Side-chain swaps in a nanobody against the toxin RelE

The target was the addiction module toxin RelE from the Patescibacteria group: MYHKHYTKRFQKSFKKVIRSGKIKREEVEFVINILASGDKLAPNYQDHPLHGRFDGFRECHVKGDLLLMYYIKNQELVLVLFDIGTHSELF

The starting nanobody, numbered sequentially along its chain, was: QVQLVESGGGLVQPGGSLRLSCAASGSISGTLFRGWYRQAPGKQRELVAHIFRAGIIEYADSVKGRFTISRDNAKNTVYLQMNSLKPEDTAVYYCNELRPPGGYYPPYAGYFYDSWGQGTQVTVSS

In silico complex, binder last:
Amino acid sequence: MYHKHYTKRFQKSFKKVIRSGKIKREEVEFVINILASGDKLAPNYQDHPLHGRFDGFRECHVKGDLLLMYYIKNQELVLVLFDIGTHSELF
Amino acid sequence: QVQLVESGGGLVQPGGSLRLSCAASGSISGTLFRGWYRQAPGKQRELVAHIFRAGIIEYADSVKGRFTISRDNAKNTVYLQMNSLKPEDTAVYYCNELRPPGGYYPPYAGYFYDSWGQGTQVTVSS
């Protein structure tokens, strides 16, 4: 079970995404809560590590083209929610 | 395995400047970020600045515009330029990095551990 840390970068992007109407807050929090529990996401979420410029981060697909970008402080048991957005918005 | 060595702390008057350095003595392969935290007496350790391997920089709101984080990859060193120092900046400043554990497979799978330096005292006082 990980403690959730929402970065200021994430909070800003999240507000924008919710205002766009692309997704409900509850749908994003559902995915976040699964990650925080330490459970594996179902395959359709395509949870995987990133490479290249963002090597070290992980991403998963919350819904459609909406991506959640995160990493874990394993010693401190913290799930760090870094950013959220479409591929073009994040990369 | 990796040691983080801070330097550059000291006593300075309000409005003054200091430059902190943090050298890492071991391999930095797989490190997600390097940065600085600080802890004032009786307070929790708080973020000051991070610089991610990807080049993304984060600052605490309280230091934004006054402090600048930078790095020299050839020297395996991260710097914190602190300008316009205030008494509330008085704290022990800790160099920090987030890195994968040795022997962990896969080592960069988004699971990281903090590593800390010993800290350097910064005192801002008239």

Every structure and binding effect described here was predicted by computer rather than measured.

1. Predicted binding with glycine 110 to valine and phenylalanine 112 to tryptophan worsened. Neither the starting nanobody nor this bulkier CDR3 variant docked convincingly, so contacts offered no explanation. The start remained the baseline, the best design so far.

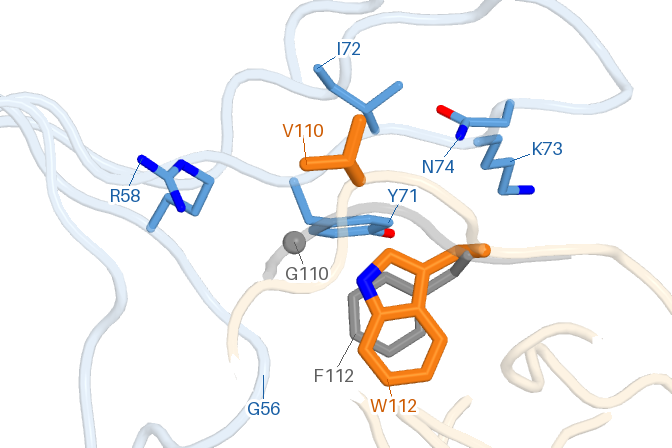
Glycine 110 to valine and phenylalanine 112 to tryptophan near target Tyr71 and Ile72, with old side chains gray, new ones orange and target residues blue. Each close-up shows one of several predicted models, with close polar atoms joined by dashes; the description keeps to bonds found in a majority of the models.

2. The variant bearing leucine 98 to phenylalanine and tyrosine 111 to leucine was predicted to stick worse than the baseline. These CDR3 swaps also gave no reliable complex to interpret, and were dropped.

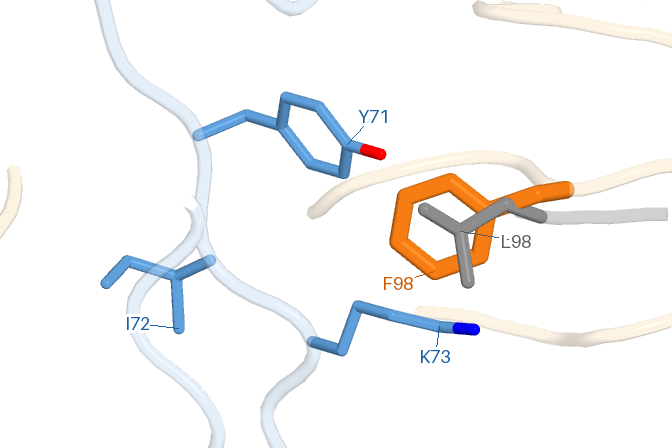
Leucine 98 to phenylalanine near target Tyr71, Ile72 and Lys73.

3. For leucine 32 to phenylalanine with proline 107 to glutamate, the prediction was better binding. A credible pose emerged, with Phe32 in CDR1 against the target's Gly56, Phe57 and Tyr71. That aromatic patch plausibly suited a flat ring. Glu107 in CDR3 made no lasting contact, though losing proline could have reshaped the loop. Both swaps entered the baseline.

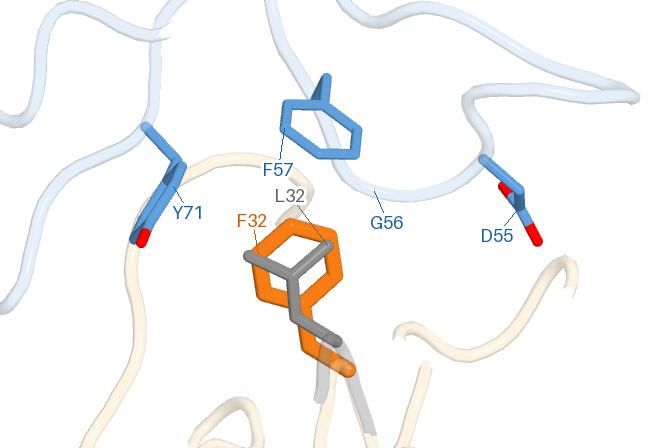
Leucine 32 to phenylalanine near target Gly56, Phe57 and Tyr71.

4. Modelled binding with tyrosine 113 to aspartate and aspartate 114 to threonine improved, and both CDR3 swaps were kept. Asp114 had sat near the target's Glu76, like charge against like. Thr114 hydrogen-bonded to that glutamate, probably relieving repulsion, and retained the backbone bond to target Gln75. Asp113 gave up tyrosine's packing on target Asn74 but still hydrogen-bonded to it.

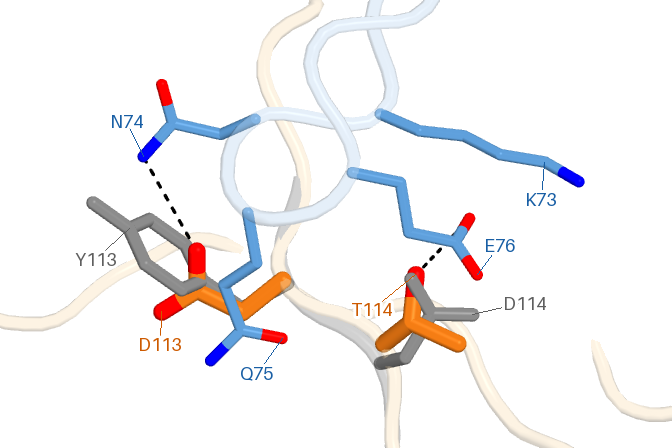
Tyrosine 113 to aspartate and aspartate 114 to threonine near target Asn74, Gln75 and Glu76.

5. The variant bearing phenylalanine 32 to tyrosine and aspartate 113 to serine was expected to bind far worse than the baseline, which stood. The pose became unreliable. An added hydroxyl may have fitted the target's aromatic patch poorly, or serine may have failed to replace aspartate at target Asn74.

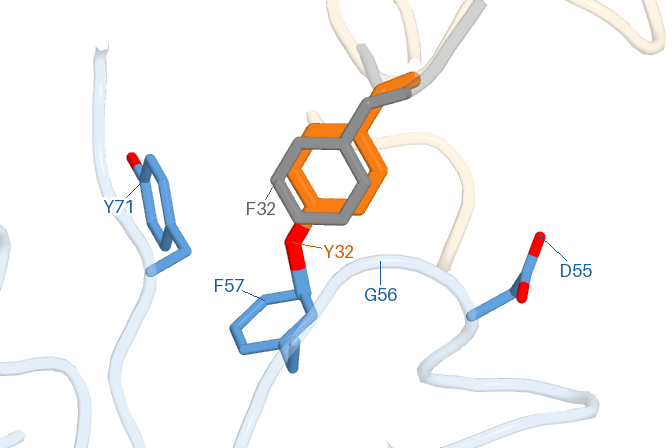
Phenylalanine 32 to tyrosine near target Gly56, Phe57 and Tyr71.

6. With phenylalanine 32 to aspartate and glycine 110 to threonine, the forecast was far worse binding. No trustworthy pose remained. Aspartate replaced a packed ring with a charge, while branched threonine may have disturbed the backbone bond between Gly110 and the target's Ile72. Neither was kept.

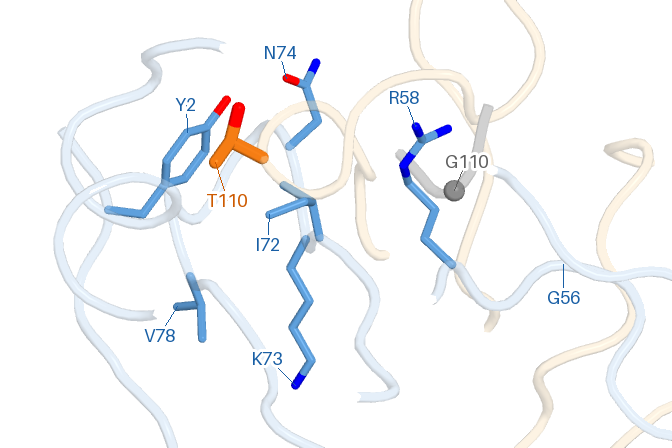
Glycine 110 to threonine, laid onto the earlier design's pose, near target Gly56, Arg58 and Ile72.

7. Computed binding with phenylalanine 32 to tyrosine and glycine 110 to aspartate worsened sharply, and the pair was discarded. Tyr32 had now twice accompanied loss of a dependable pose. That cast suspicion on its hydroxyl, although crowding by Asp110 near target Ile72 could also have contributed.

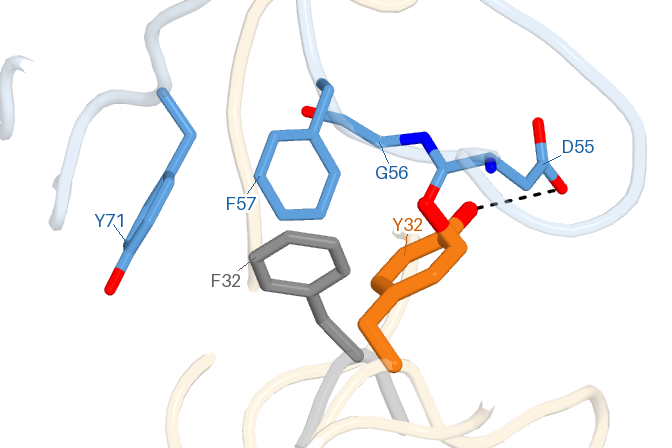
Phenylalanine 32 to tyrosine near target Asp55, Gly56, Phe57 and Tyr71.

8. The variant bearing tyrosine 111 to arginine was predicted to stick about as well as the baseline, which stayed. Arginine, with its long hydrocarbon stem, rested on the target's Ile72 as tyrosine had. An added hydrogen bond to target Tyr2 brought no evident gain.

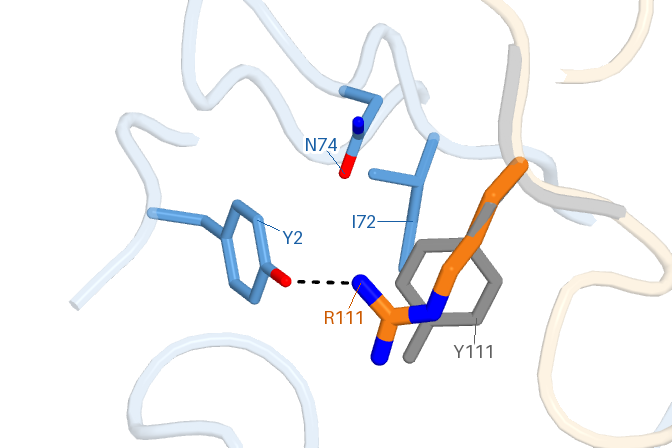
Tyrosine 111 to arginine near target Tyr2, Ile72 and Asn74.

9. For phenylalanine 32 to tryptophan with tyrosine 108 to threonine, the prediction was little change, and neither was adopted. Trp32 covered the same three target residues and hydrogen-bonded to the backbone of target Asp55, so the patch apparently had room for a larger ring. CDR3 position 108 made no steady contact before or after.

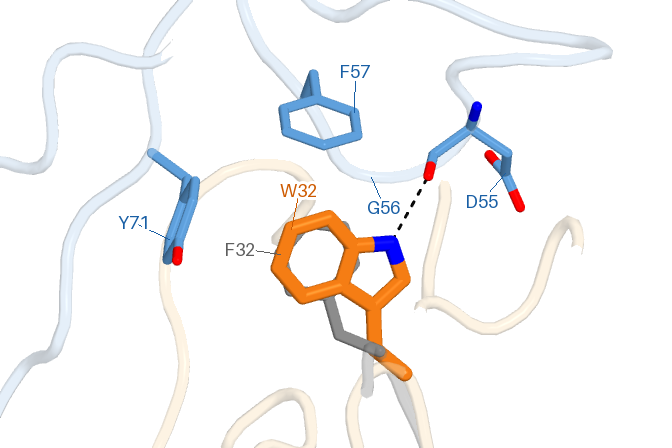
Phenylalanine 32 to tryptophan near target Asp55, Gly56, Phe57 and Tyr71.

10. Modelled binding with alanine 54 to glycine and glycine 110 to serine held, leaving the baseline unchanged. In CDR2, Gly54 only grazed the target's Arg53, but binder Ile56 now leaned on it. Ser110 kept the backbone bond to target Ile72 and touched target Arg58, while binder Ala109 lost its hold on target Pro49 and Arg58. Gains and losses seemed to cancel.

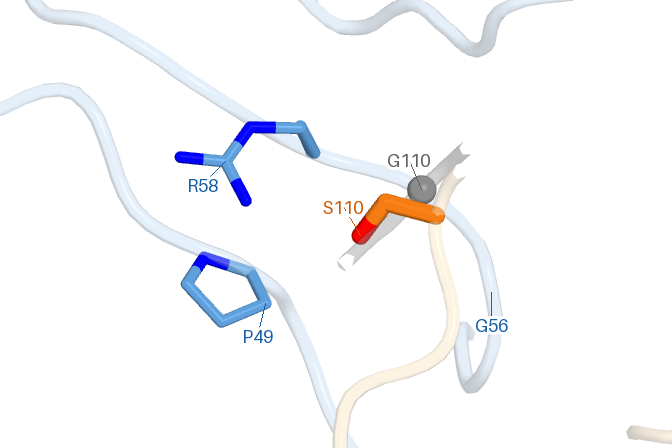
Glycine 110 to serine near target Pro49, Gly56 and Arg58.

11. The variant bearing phenylalanine 32 to tryptophan and tyrosine 108 to glutamine was expected to bind about as well as the baseline, and was not kept. Trp32 repeated its earlier contacts, and Gln108 found no partner. Binder Phe33 left target Tyr71, and binder Arg53 lost its salt bridge to target Asp55, at no apparent net cost.

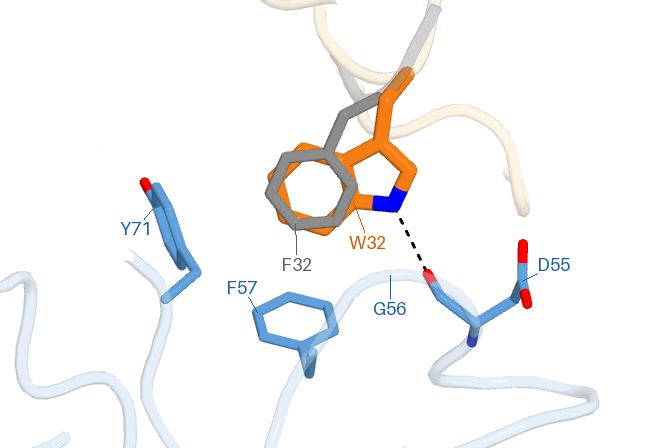
Phenylalanine 32 to tryptophan beside target Asp55, Gly56, Phe57 and Tyr71.

12. With glutamate 58 to tryptophan and phenylalanine 112 to leucine, the forecast was far worse binding, so the baseline stood. Glu58 in CDR2 had formed a salt bridge with the target's Arg9 and touched its Phe82, and tryptophan did neither. Leu112 kept the backbone bonds to target Ile72 and Asn74 and the packing on Tyr71, but no longer reached Gly56. Either loss could have mattered.

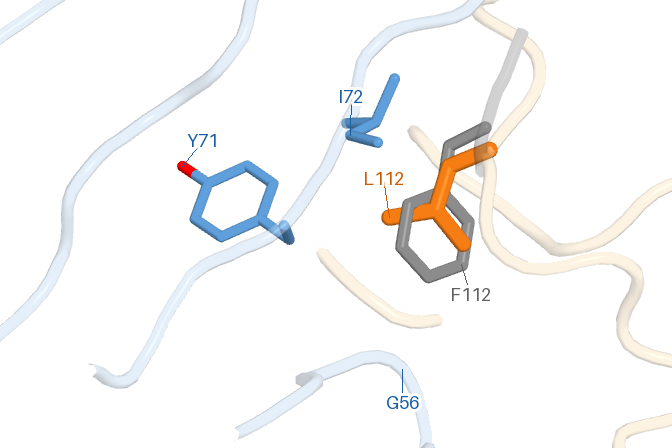
Phenylalanine 112 to leucine near target Gly56, Tyr71 and Ile72.

13. Predicted binding with phenylalanine 33 to leucine improved, and this CDR1 swap joined the baseline. Phe33 had pressed against the target's Tyr71, which leucine merely brushed. Binder Lys64 also moved away from the like-charged target Lys12. Less crowding or less repulsion might have helped, but the contacts gave no clear answer.

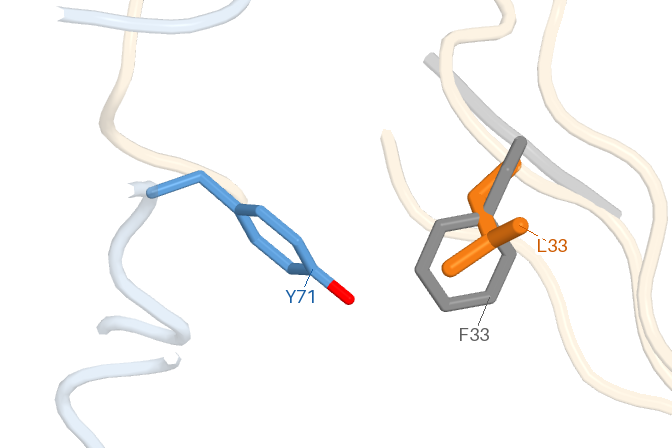
Phenylalanine 33 to leucine near target Tyr71.

14. The variant bearing proline 100 to arginine and tyrosine 111 to arginine was predicted to stick about as well as the baseline, and was set aside. CDR3 position 100 engaged nothing steadily either way. Arg111 stayed on target Ile72 and traded packing on target Arg58 for a hydrogen bond to Tyr2. Binder Gly110 lost a backbone bond to target Gly56.

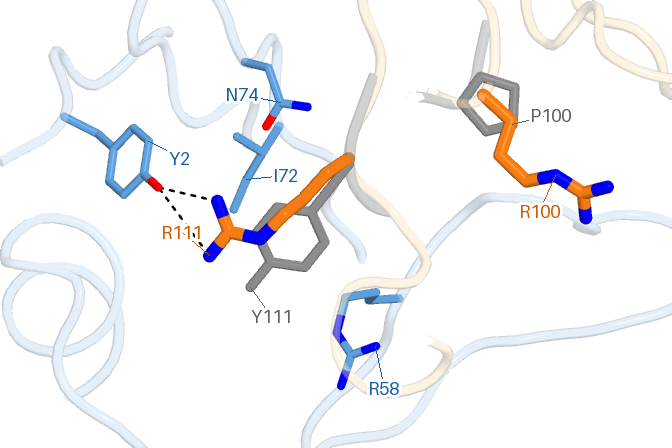
Proline 100 to arginine and tyrosine 111 to arginine, with target Tyr2, Arg58, Ile72 and Asn74.

15. For tyrosine 105 to threonine with tyrosine 111 to arginine, the prediction was better binding, and both were carried forward. Thr105 in CDR3 gave up tyrosine's packing on target Asp55 and Gly56. Arg111 retained only target Ile72, and binder Gly110 again lost its bond to target Gly56. These losses did not explain the gain. Arg111's earlier neutral showings pointed toward Thr105, but that swap was never tested alone.

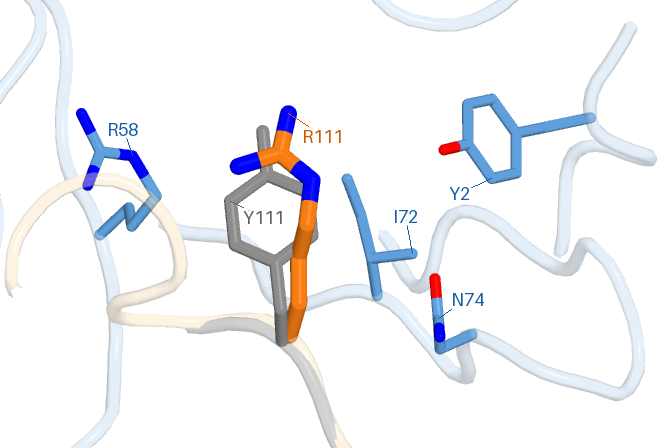
Tyrosine 111 to arginine near target Tyr2, Arg58, Ile72 and Asn74.

16. Computed binding with tyrosine 108 to threonine held, and the baseline stayed. Neither side chain had a steady target partner, which probably explained the tolerance. Elsewhere, binder Arg53 gained packing on target Asp55, and binder Phe112 a backbone hydrogen bond to target Asn74, without clear benefit.

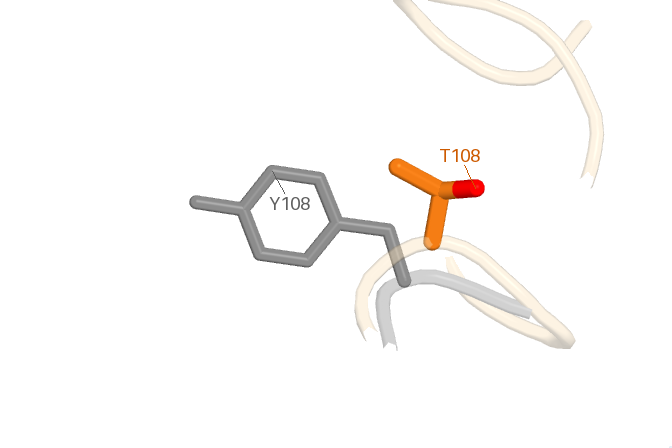
Tyrosine 108 to threonine, with no target residue close enough to be drawn.

17. The variant bearing alanine 54 to leucine and isoleucine 56 to tryptophan was expected to bind far worse than the baseline, and was dropped. Leu54 still met the target's Arg53, and Trp56 its Phe54 and Phe82. However, binder Phe52 lost contact with target Tyr71, suggesting that the extra bulk had displaced CDR2.

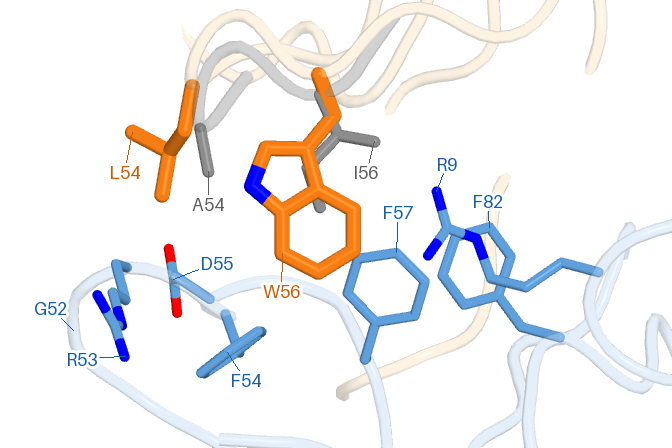
Alanine 54 to leucine and isoleucine 56 to tryptophan near target Arg53, Phe54 and Phe82.

18. With phenylalanine 52 to valine and alanine 54 to lysine, the forecast was far worse binding, and neither was kept. Phe52 had spanned the target's Phe57, Tyr71 and Phe82, whereas valine reached only Phe57. Lys54 placed a positive side chain against target Arg53. Both changes plausibly hurt, despite a new hydrogen bond from binder Tyr37 to target Lys73.

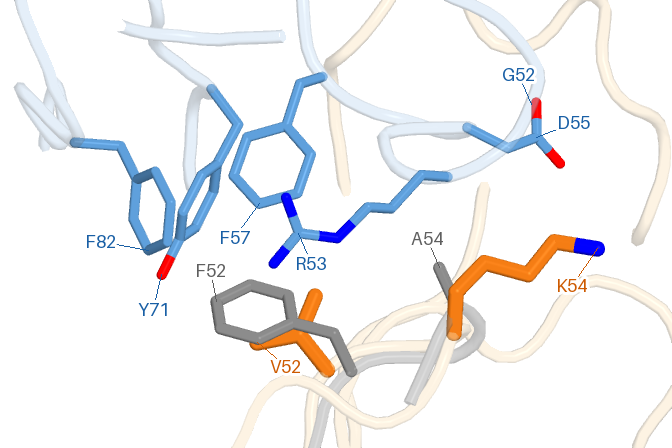
Phenylalanine 52 to valine and alanine 54 to lysine near target Arg53, Phe57, Tyr71 and Phe82.

The best design was variant 15, which carried Phe32, Leu33, Thr105, Glu107, Arg111, Asp113 and Thr114. It had a confidently modelled interface and was predicted to bind far better than the start: QVQLVESGGGLVQPGGSLRLSCAASGSISGTFLRGWYRQAPGKQRELVAHIFRAGIIEYADSVKGRFTISRDNAKNTVYLQMNSLKPEDTAVYYCNELRPPGGYTPEYAGRFDTSWGQGTQVTVSS

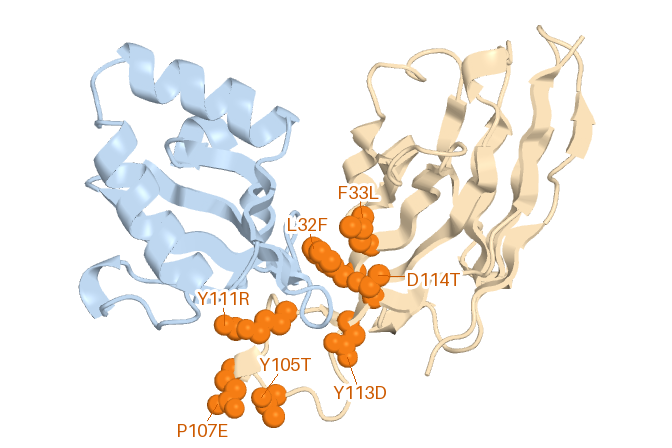
The final complex, with the target pale blue, the binder pale orange and side chains differing from the start as orange spheres.

The predictions favored aromatic side chains against the target's Gly56, Phe57, Tyr71 and Phe82: phenylalanine or tryptophan at binder position 32, and phenylalanine at 52 and 112. Next to these, they favored the smaller leucine at 33, a small residue at 54 and isoleucine at 56.

In CDR3, the favored designs paired the backbones of Gly110 and Phe112 with the target's Ile72 and Asn74. Position 110 accepted glycine or serine, and 111 tyrosine or arginine. Asp113 and neutral Thr114 supplied hydrogen bonds to target Asn74 and Glu76. Binder Arg53, Glu58 and Asp61 formed salt bridges with target Asp55, Arg9 and Lys8, respectively, while position 108 mattered little.

The predictions argued against tyrosine or aspartate at binder position 32, anything larger than serine at 110, bulk at 54 and 56, smaller side chains at 52 and 112, loss of Glu58, and a negative charge facing target Glu76. These warnings came from paired swaps, so the blame on any single residue remained an inference.